# Shaping a minibinder around a helical tryptophan

A tryptophan, with the largest ring system of any amino acid, projects from a helix of M1-460, a protein from Bacillales. The surrounding site includes an acidic loop and an arginine-bearing helix. Our binder is a three-helix protein of 69 residues.

Target sequence: MTESTKRVRISQWDALMLESLRSLGWSHEELIHRAQQNELPTDGQFDYTELATGLASKEPEVFVNAVTDGYQIKYNTIRGIRSWIAVALGREPELSLEEGSEAVTSELTQAEYDRLQQVLSLGWVIQEVRPATGDTAGMYRIVPAVQTN

Starting binder: DRSFAELLREAERDPRGFERYARRLRRRFFRFMRRIRASGGAGEDSEEANTAADVYLAVMRALPALRAQ

Folding the sequences together gives this model.
Amino acid sequence: MTESTKRVRISQWDALMLESLRSLGWSHEELIHRAQQNELPTDGQFDYTELATGLASKEPEVFVNAVTDGYQIKYNTIRGIRSWIAVALGREPELSLEEGSEAVTSELTQAEYDRLQQVLSLGWVIQEVRPATGDTAGMYRIVPAVQTN
Amino acid sequence: DRSFAELLREAERDPRGFERYARRLRRRFFRFMRRIRASGGAGEDSEEANTAADVYLAVMRALPALRAQ
Repeated sequence: MTESTKRVRISQWDALMLESLRSLGWSHEELIHRAQQNELPTDGQFDYTELATGLASKEPEVFVNAVTDGYQIKYNTIRGIRSWIAVALGREPELSLEEGSEAVTSELTQAEYDRLQQVLSLGWVIQEVRPATGDTAGMYRIVPAVQTN
Repeated sequence: DRSFAELLREAERDPRGFERYARRLRRRFFRFMRRIRASGGAGEDSEEANTAADVYLAVMRALPALRAQ
């Protein structure tokens, strides 16, 4: 298989802002248009002017590709992974910060697992605790790759 | 770190106080986010920045449950 498509890479905070805007139910075209016109909500979870004057303005092709084709996060932190799951998927993941056993644990459907796998930055691994079946969520643990040998 | 369940109990005990706290936290978080972005994004990956986001998002998630009352 030929690897012909690379997802653009965006910051963890840009990803959070984008995903929170997606939860508003806009089409890709509407989201892009509003961001380019700096017409994003002022009562939302984030200060979206930071997205409009940043990524959407300074790197418009990257922003459009991230919205339409998807993205990978440049550099995840463990708390950022928990935040992404909460914002993008609406779940309440568990966070363990104990040294040597850091993990984010969450129920994920197969579709949600696939989305997370696409955006997760290098150096992180999704371990299956219980597989998703049909539309029923499984249980997954996201850990640093160094913990898995 | 306070759990989401603890936040919900606090919000139910004093809804108006919790809403004021949430609004104050939002302003502080927005100011903090702007400061990090203005410095070229240095510190976005710090534990301080990610902890601030975690706390803020948990508080904001508790607000809809409060309003459903």

The structures here are computed, so every effect on binding is a prediction, not a measurement. Each round makes substitutions in the parent, the best design up to that point.

## 1. D45→Y and R61→Y

The binder's loop residue D45 rests against target Y75, and its R61 forms a salt bridge with target E92. True or false: two tyrosines would cost predicted binding.

True, and the loss is large. No reliable pose emerges. Losing the bridge may matter, but the substitutions cannot be judged separately.

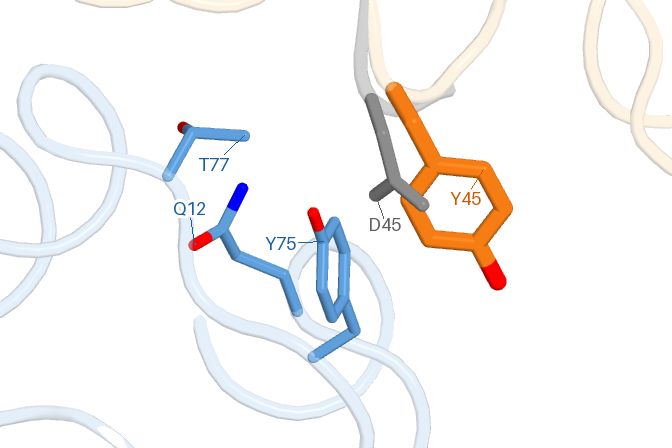
D45→Y overlaid on the parent's pose near target Q12, Y75 and T77, with the old side chain gray, the new one orange and target residues blue. Each close-up shows one of several predicted models, with close polar atoms joined by dashes; only those that persist from model to model count as bonds in the text.

## 2. E44→K and D54→Q

Binder E44 touches the target's tryptophan, W13, while binder D54 pairs with target R79 and R82 and hydrogen-bonds to S83. Is this variant a poorer predicted binder than the parent?

Yes, far poorer, with no dependable placement. Removing negative charge beside the target's arginines is one possible cause.

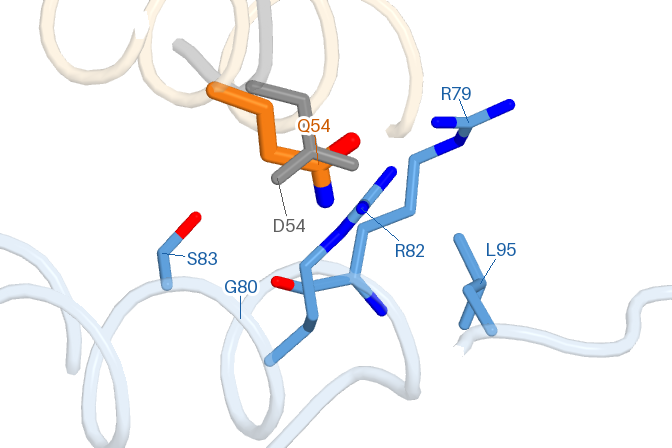
D54→Q overlaid on the parent's pose near target R79, R82 and S83.

## 3. A58→L

A58, in the binder's third helix, makes no lasting contact with the target. Is leucine harmful or helpful to the modelled complex?

Helpful, and this becomes the parent. L58 only grazes target R82, but binder M33 and R37 now reach target E50, and binder I36 meets target W13. The longer side chain may adjust how the helices sit.

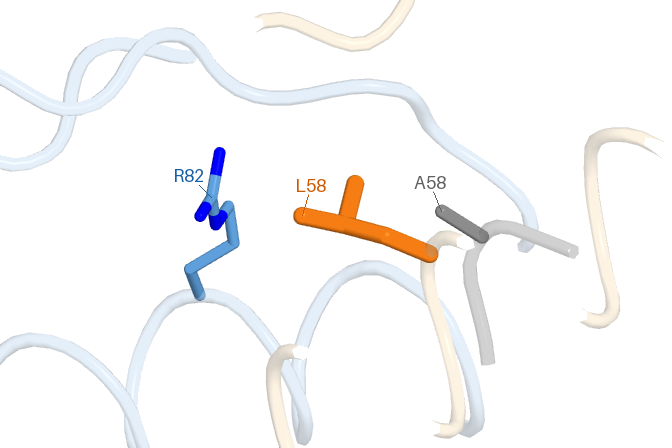
A58→L beside target R82.

## 4. D54→T and L58→M

Binder D54 bridges to the target's arginines, and L58 brushes one of them, R82. Does this variant outperform the parent in predicted binding?

No, they perform alike, and the parent stays. T54 and M58 both lie against target R82. The acid at 54 appears dispensable, at least alongside methionine at 58.

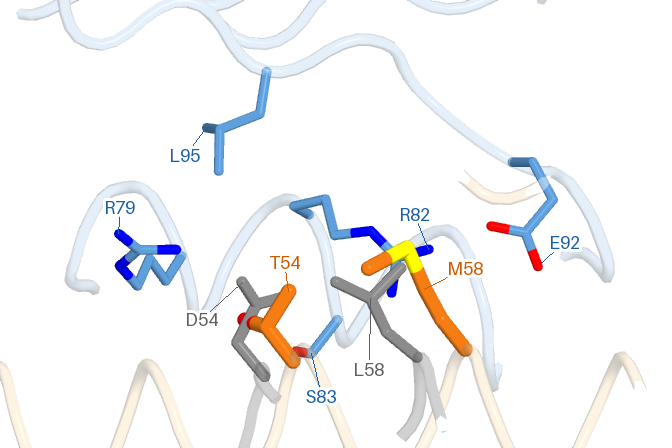
D54→T and L58→M near target R79, R82 and S83.

## 5. R26→K, L57→F and R61→N

Binder R26 hydrogen-bonds to the backbone of target G44. Binder L57 nestles against target Q45, F46 and V87, and R61 meets target A86 and E92. True or false: these substitutions would weaken predicted binding.

True, severely, and no convincing pose remains. Phenylalanine may crowd the leucine's space, while asparagine cannot supply arginine's salt bridge.

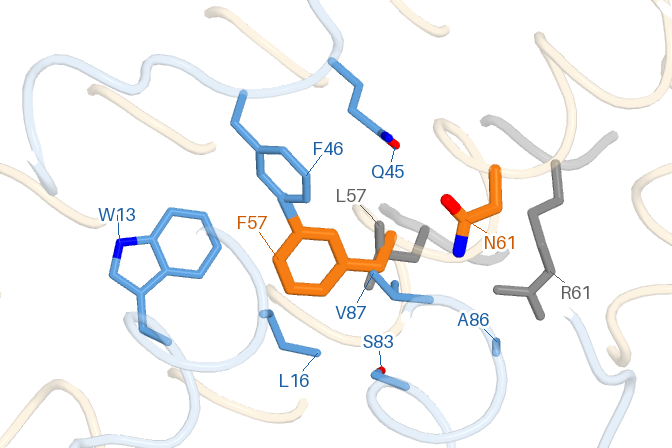
L57→F and R61→N near target F46, A86 and V87.

## 6. E44→I, N50→G and R61→E

Binder E44 contacts target S11 and W13, binder N50 contacts target Q12 and T77, and binder R61 pairs with target E92. Is this variant predicted to bind more poorly?

Yes, much more poorly, and its position is unresolved. E61 would put an acid opposite an acid, and glycine could loosen the binder's third helix.

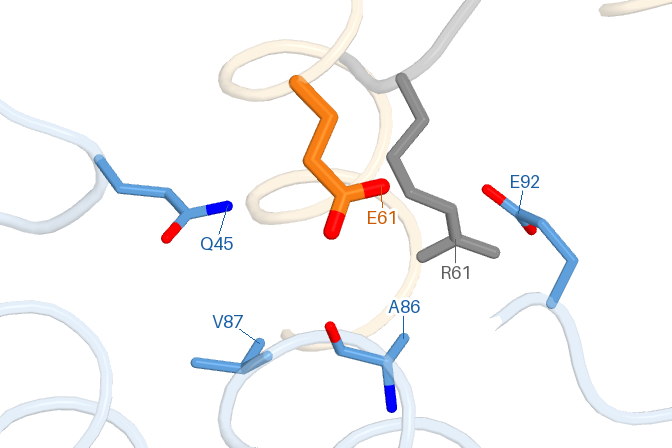
R61→E overlaid on the parent's pose near target A86, V87 and E92.

## 7. T51→D and A53→G

Binder T51 leans on target R79, and binder A53 lightly contacts target W13. Is this pair harmful or helpful in the model?

Harmful. D51 gains a salt bridge to target R79, and G53 stays near W13, but several hydrophobic contacts from the binder's second helix disappear. Glycine's flexibility may outweigh the new bridge.

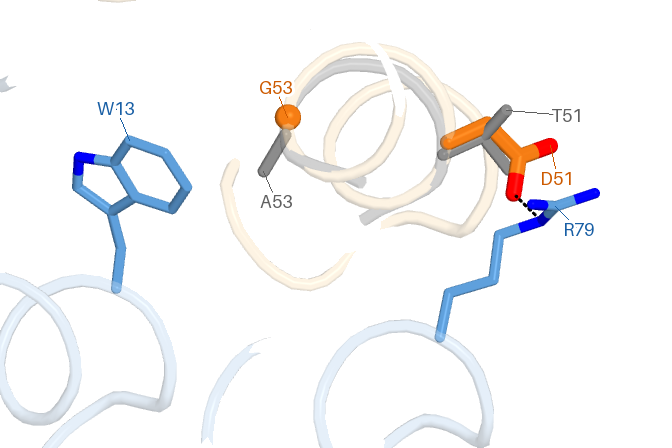
T51→D and A53→G near target R79 and W13.

## 8. F30→R and M33→R

In the binder's second helix, F30 covers target Q45, F46 and D47, while M33 touches target W13, M17 and E50. Do two arginines outperform the parent in predicted binding?

Yes, and both are carried forward. R30 hydrogen-bonds to the backbone of target G44 and lies along D47. R33 keeps contact with target W13 and adds a salt bridge to E50. Arginine probably suits this acidic edge because it combines a long stem for packing with a positive tip.

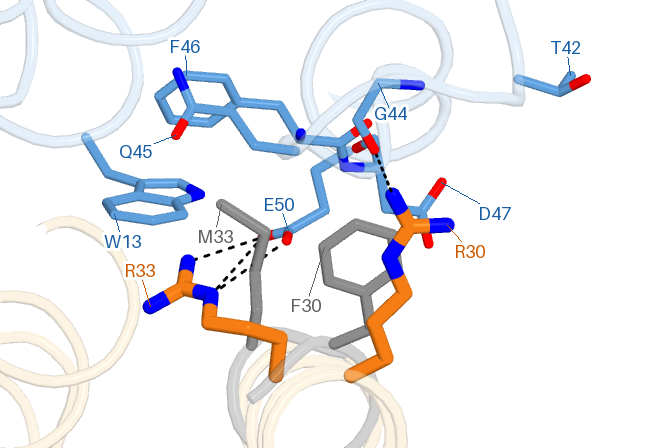
F30→R and M33→R near target W13, G44, D47 and E50.

## 9. F32→Y, R35→E and N50→D

Binder F32 and R35 have no persistent target partners, while N50 hydrogen-bonds to target Q12 and touches T77. True or false: this trio would cost predicted binding.

False; binding is retained, and the parent stays. Y32 and E35 remain out of contact. D50 hydrogen-bonds to target T77 instead and meets R79, apparently an even trade.

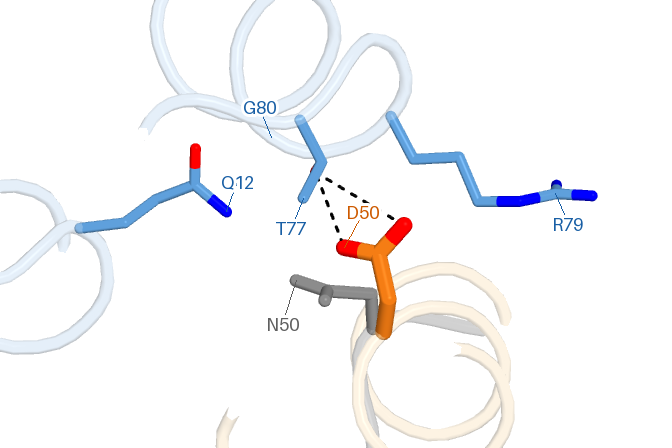
N50→D near target Q12, T77 and R79.

## 10. F4→Y, N50→D and V55→Q

Binder F4 rests on target E92, N50 sits by target Q12 and T77, and V55 has no regular target partner. Is this variant a poorer predicted binder?

No, an equivalent one, so it is not adopted. Y4 keeps the old contact and Q55 adds none. D50 bridges to target R79 as binder D54 loses that bridge, so the two effects may cancel.

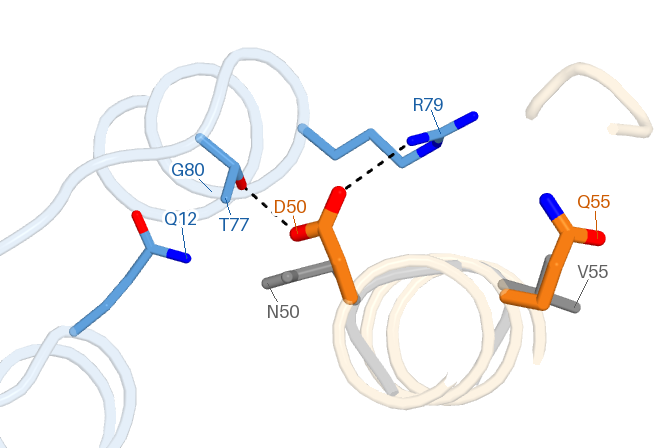
N50→D and V55→Q, with target Q12, T77 and R79.

## 11. D45→F, L58→D and M60→Y

Binder D45 skims target Y75, L58 skims target R82 and E92, and M60 lies against target Q45. Are these substitutions harmful or helpful to predicted binding?

Very harmful, leaving no trustworthy pose. D58 would bring negative charge near target E92, though either new ring could also be responsible.

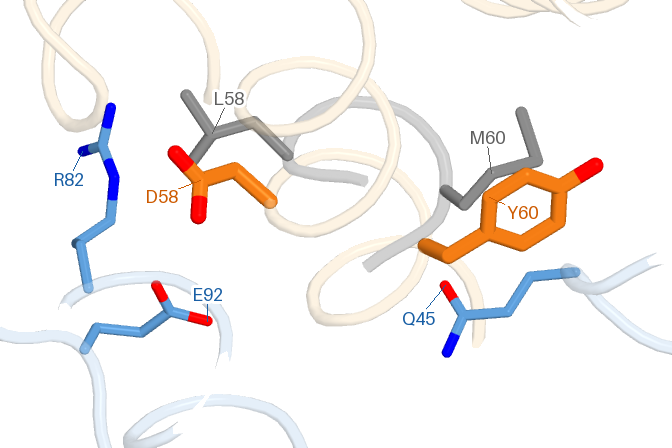
M60→Y and L58→D overlaid on the parent's pose near target Q45, R82 and E92.

## 12. S3→T and F4→Y

Binder S3, just before the first helix, has no stable target contact, while F4 touches target E92. Does this variant outperform the parent in the model?

No, it underperforms. T3 makes no contact, Y4 still touches target E92, and binder L57 loses target W13. Since Y4 is tolerated in round 10, suspicion leans toward T3, without a clear mechanism.

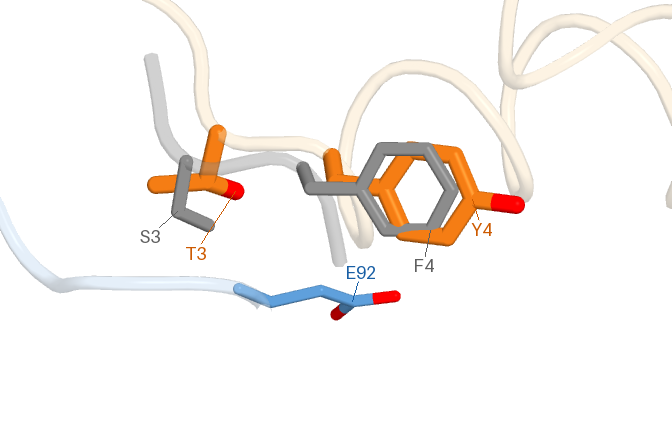
F4→Y and S3→T, with target E92.

## 13. V59→T

V59, in the binder's third helix, does not consistently reach the target. True or false: threonine would cost predicted binding.

True, binding is lost. T59 does not reach the target either, so contacts offer no explanation. Replacing a methyl with a hydroxyl may disturb the binder's own packing.

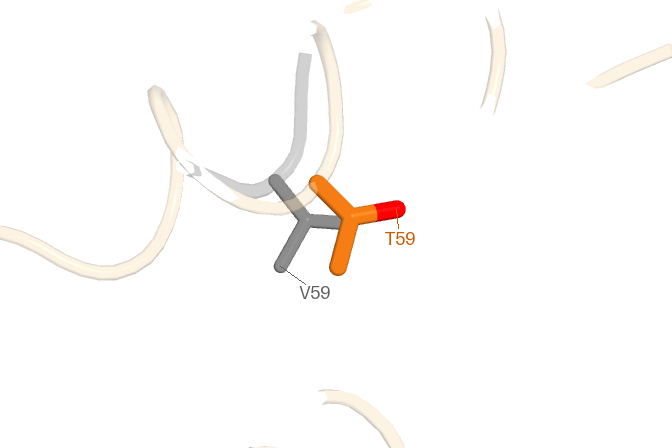
V59→T, with no target residue close enough to draw.

## 14. F29→R

Binder F29, in the second helix, sits against target W13. Is the arginine variant a poorer predicted binder?

Yes, far poorer, with no credible pose. This lone substitution suggests that position 29 needs a hydrophobic partner for the tryptophan, even though neighboring positions accept arginine.

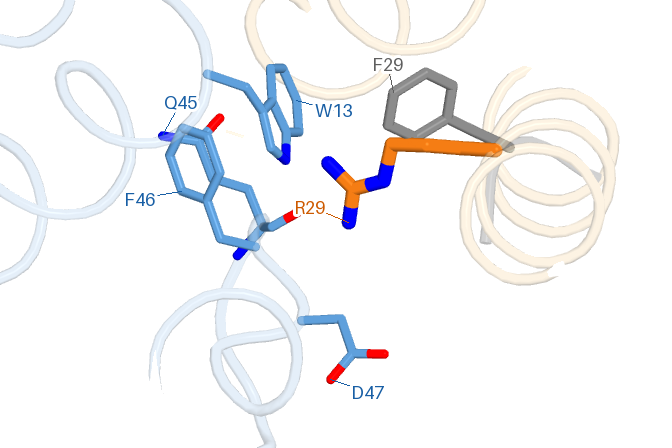
F29→R overlaid on the parent's pose near target W13 and F46.

## 15. F4→Y, F29→H and T51→I

These binder residues touch target E92, W13 and R79, respectively. Is the combination harmful or helpful to the modelled complex?

Strongly harmful. Each replacement keeps its partner, but binder R30 loses its hydrogen bond to target G44, and binder R37 its bridge to target D47. The smaller, more polar H29 is a plausible cause, consistent with round 14.

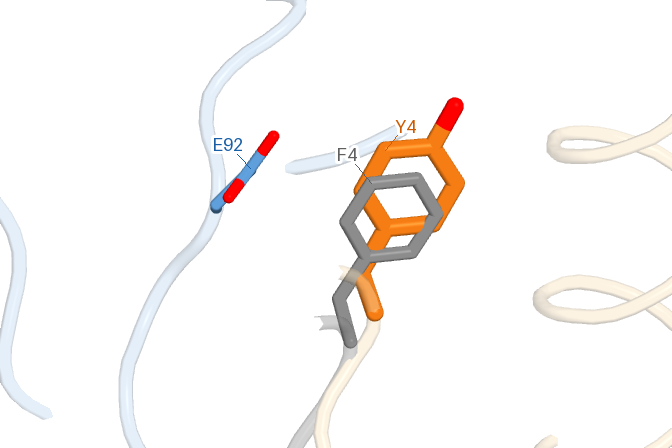
F4→Y beside target E92.

## 16. R26→E, R30→E and L58→S

Binder R26 and R30 both hydrogen-bond to the backbone of target G44, and L58 lightly meets target R82 and E92. Does this variant outperform the parent in predicted binding?

No, it falls far short. S58 still grazes target R82, but both glutamates disengage. They cannot donate the arginines' hydrogen bonds, and the acidic loop probably repels them.

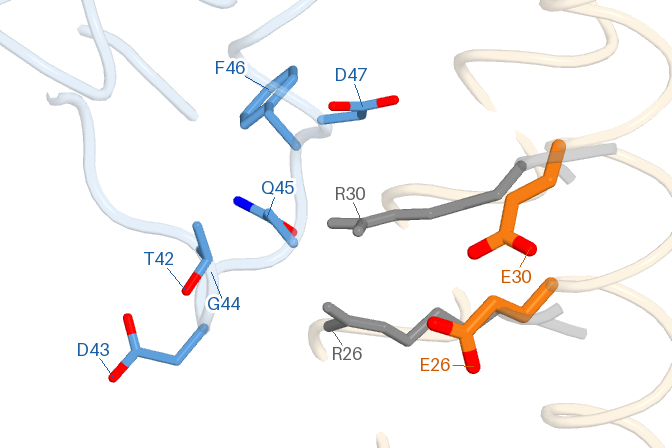
R30→E and R26→E near target D43, G44 and D47.

## 17. N50→D, T51→I and P64→D

Binder N50 contacts target Q12 and T77, T51 touches target R79, and P64, in the third helix, has no lasting partner. True or false: these substitutions would cost predicted binding.

False; binding improves, and this is the new parent. D50 hydrogen-bonds to target T77 and takes over the R79 bridge from binder D54. I51 lies against target R79, and D64 brushes target Q45.

D50 brings no gain in rounds 9 and 10, so isoleucine's packing or the removal of a helix-straining proline may contribute. Neither is tested alone.

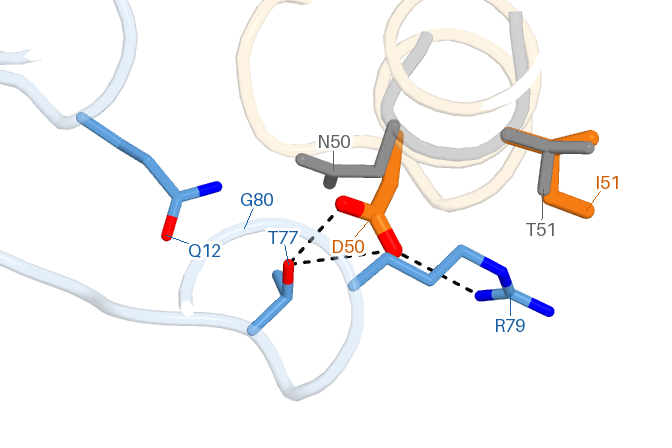
N50→D and T51→I near target T77 and R79.

## 18. R30→N, D54→W and Y56→T

Binder R30 hydrogen-bonds to the target backbone at G44 and F46, and Y56 does so at Q45. Binder D54 touches target R79 and pairs with R82. Is this variant a poorer predicted binder?

Yes, by a wide margin. N30 bonds to the backbone of target D47 instead, and T56 hardly reaches target Q45. W54 spreads over target R82, S83 and A86, while binder D50 loses its R79 bridge. The added bulk seemingly cannot replace the lost polar contacts.

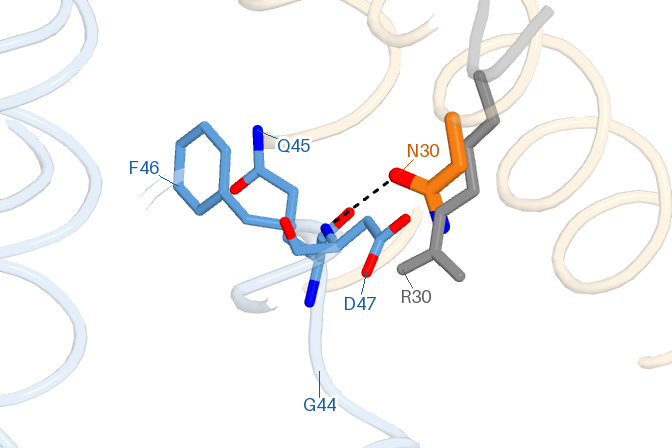
R30→N near target G44, F46 and D47.

## 19. D54→Y and L57→E

Binder D54 pairs with target R82, and L57 fits against target W13 and F46. Is this pair harmful or helpful to predicted binding?

Very harmful, with no well-defined pose. Glutamate would put charge against aromatic rings, and tyrosine may be too bulky at 54.

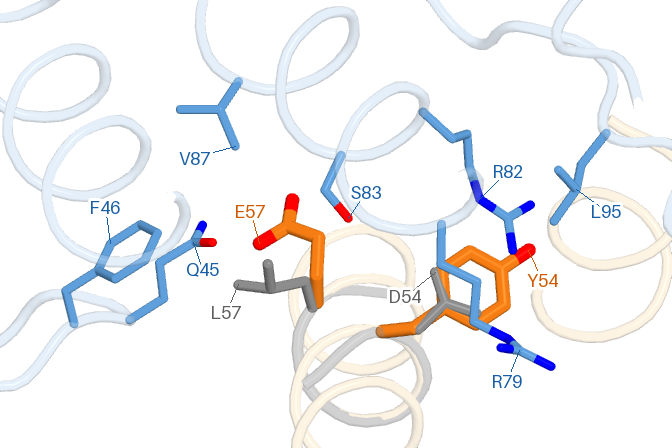
D54→Y and L57→E overlaid on the parent's pose near target F46, R79 and R82.

## What this target wants

The best design comes from round 17 and carries F30→R, M33→R, N50→D, T51→I, A58→L and P64→D. It is predicted to bind far better than the start, with a confidently modelled interface.

Final binder: DRSFAELLREAERDPRGFERYARRLRRRFRRFRRRIRASGGAGEDSEEADIAADVYLLVMRALDALRAQ

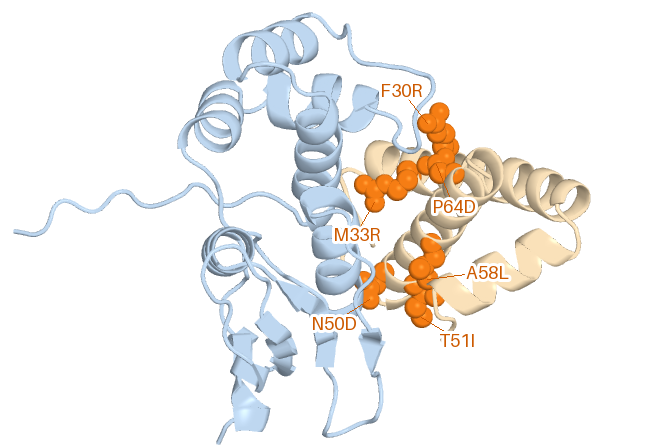
The final complex, with the target pale blue, the binder pale orange and side chains that differ from the start as orange spheres.

The predictions favor hydrophobic cover for the target's W13 and F46, supplied by binder F29, A53 and L57. Along the target's loop and acidic edge, from G44 to E50, they favor arginines at binder positions 26, 30, 33 and 37, with binder Y56 and M60 against target Q45.

Opposite target R79 and R82, the favored arrangement is compact polar residues at binder 50 and 54, both aspartate in the best design, beside nonpolar I51 and L58. Binder R61 pairs with target E92, and every variant replacing it fares badly, though always with other substitutions.

The predictions argue against arginine at binder 29 and threonine at 59. Less certainly, because these changes come in combinations, they discourage acids facing the acidic loop, glycine in the third helix, large rings at 54 and charge at 57.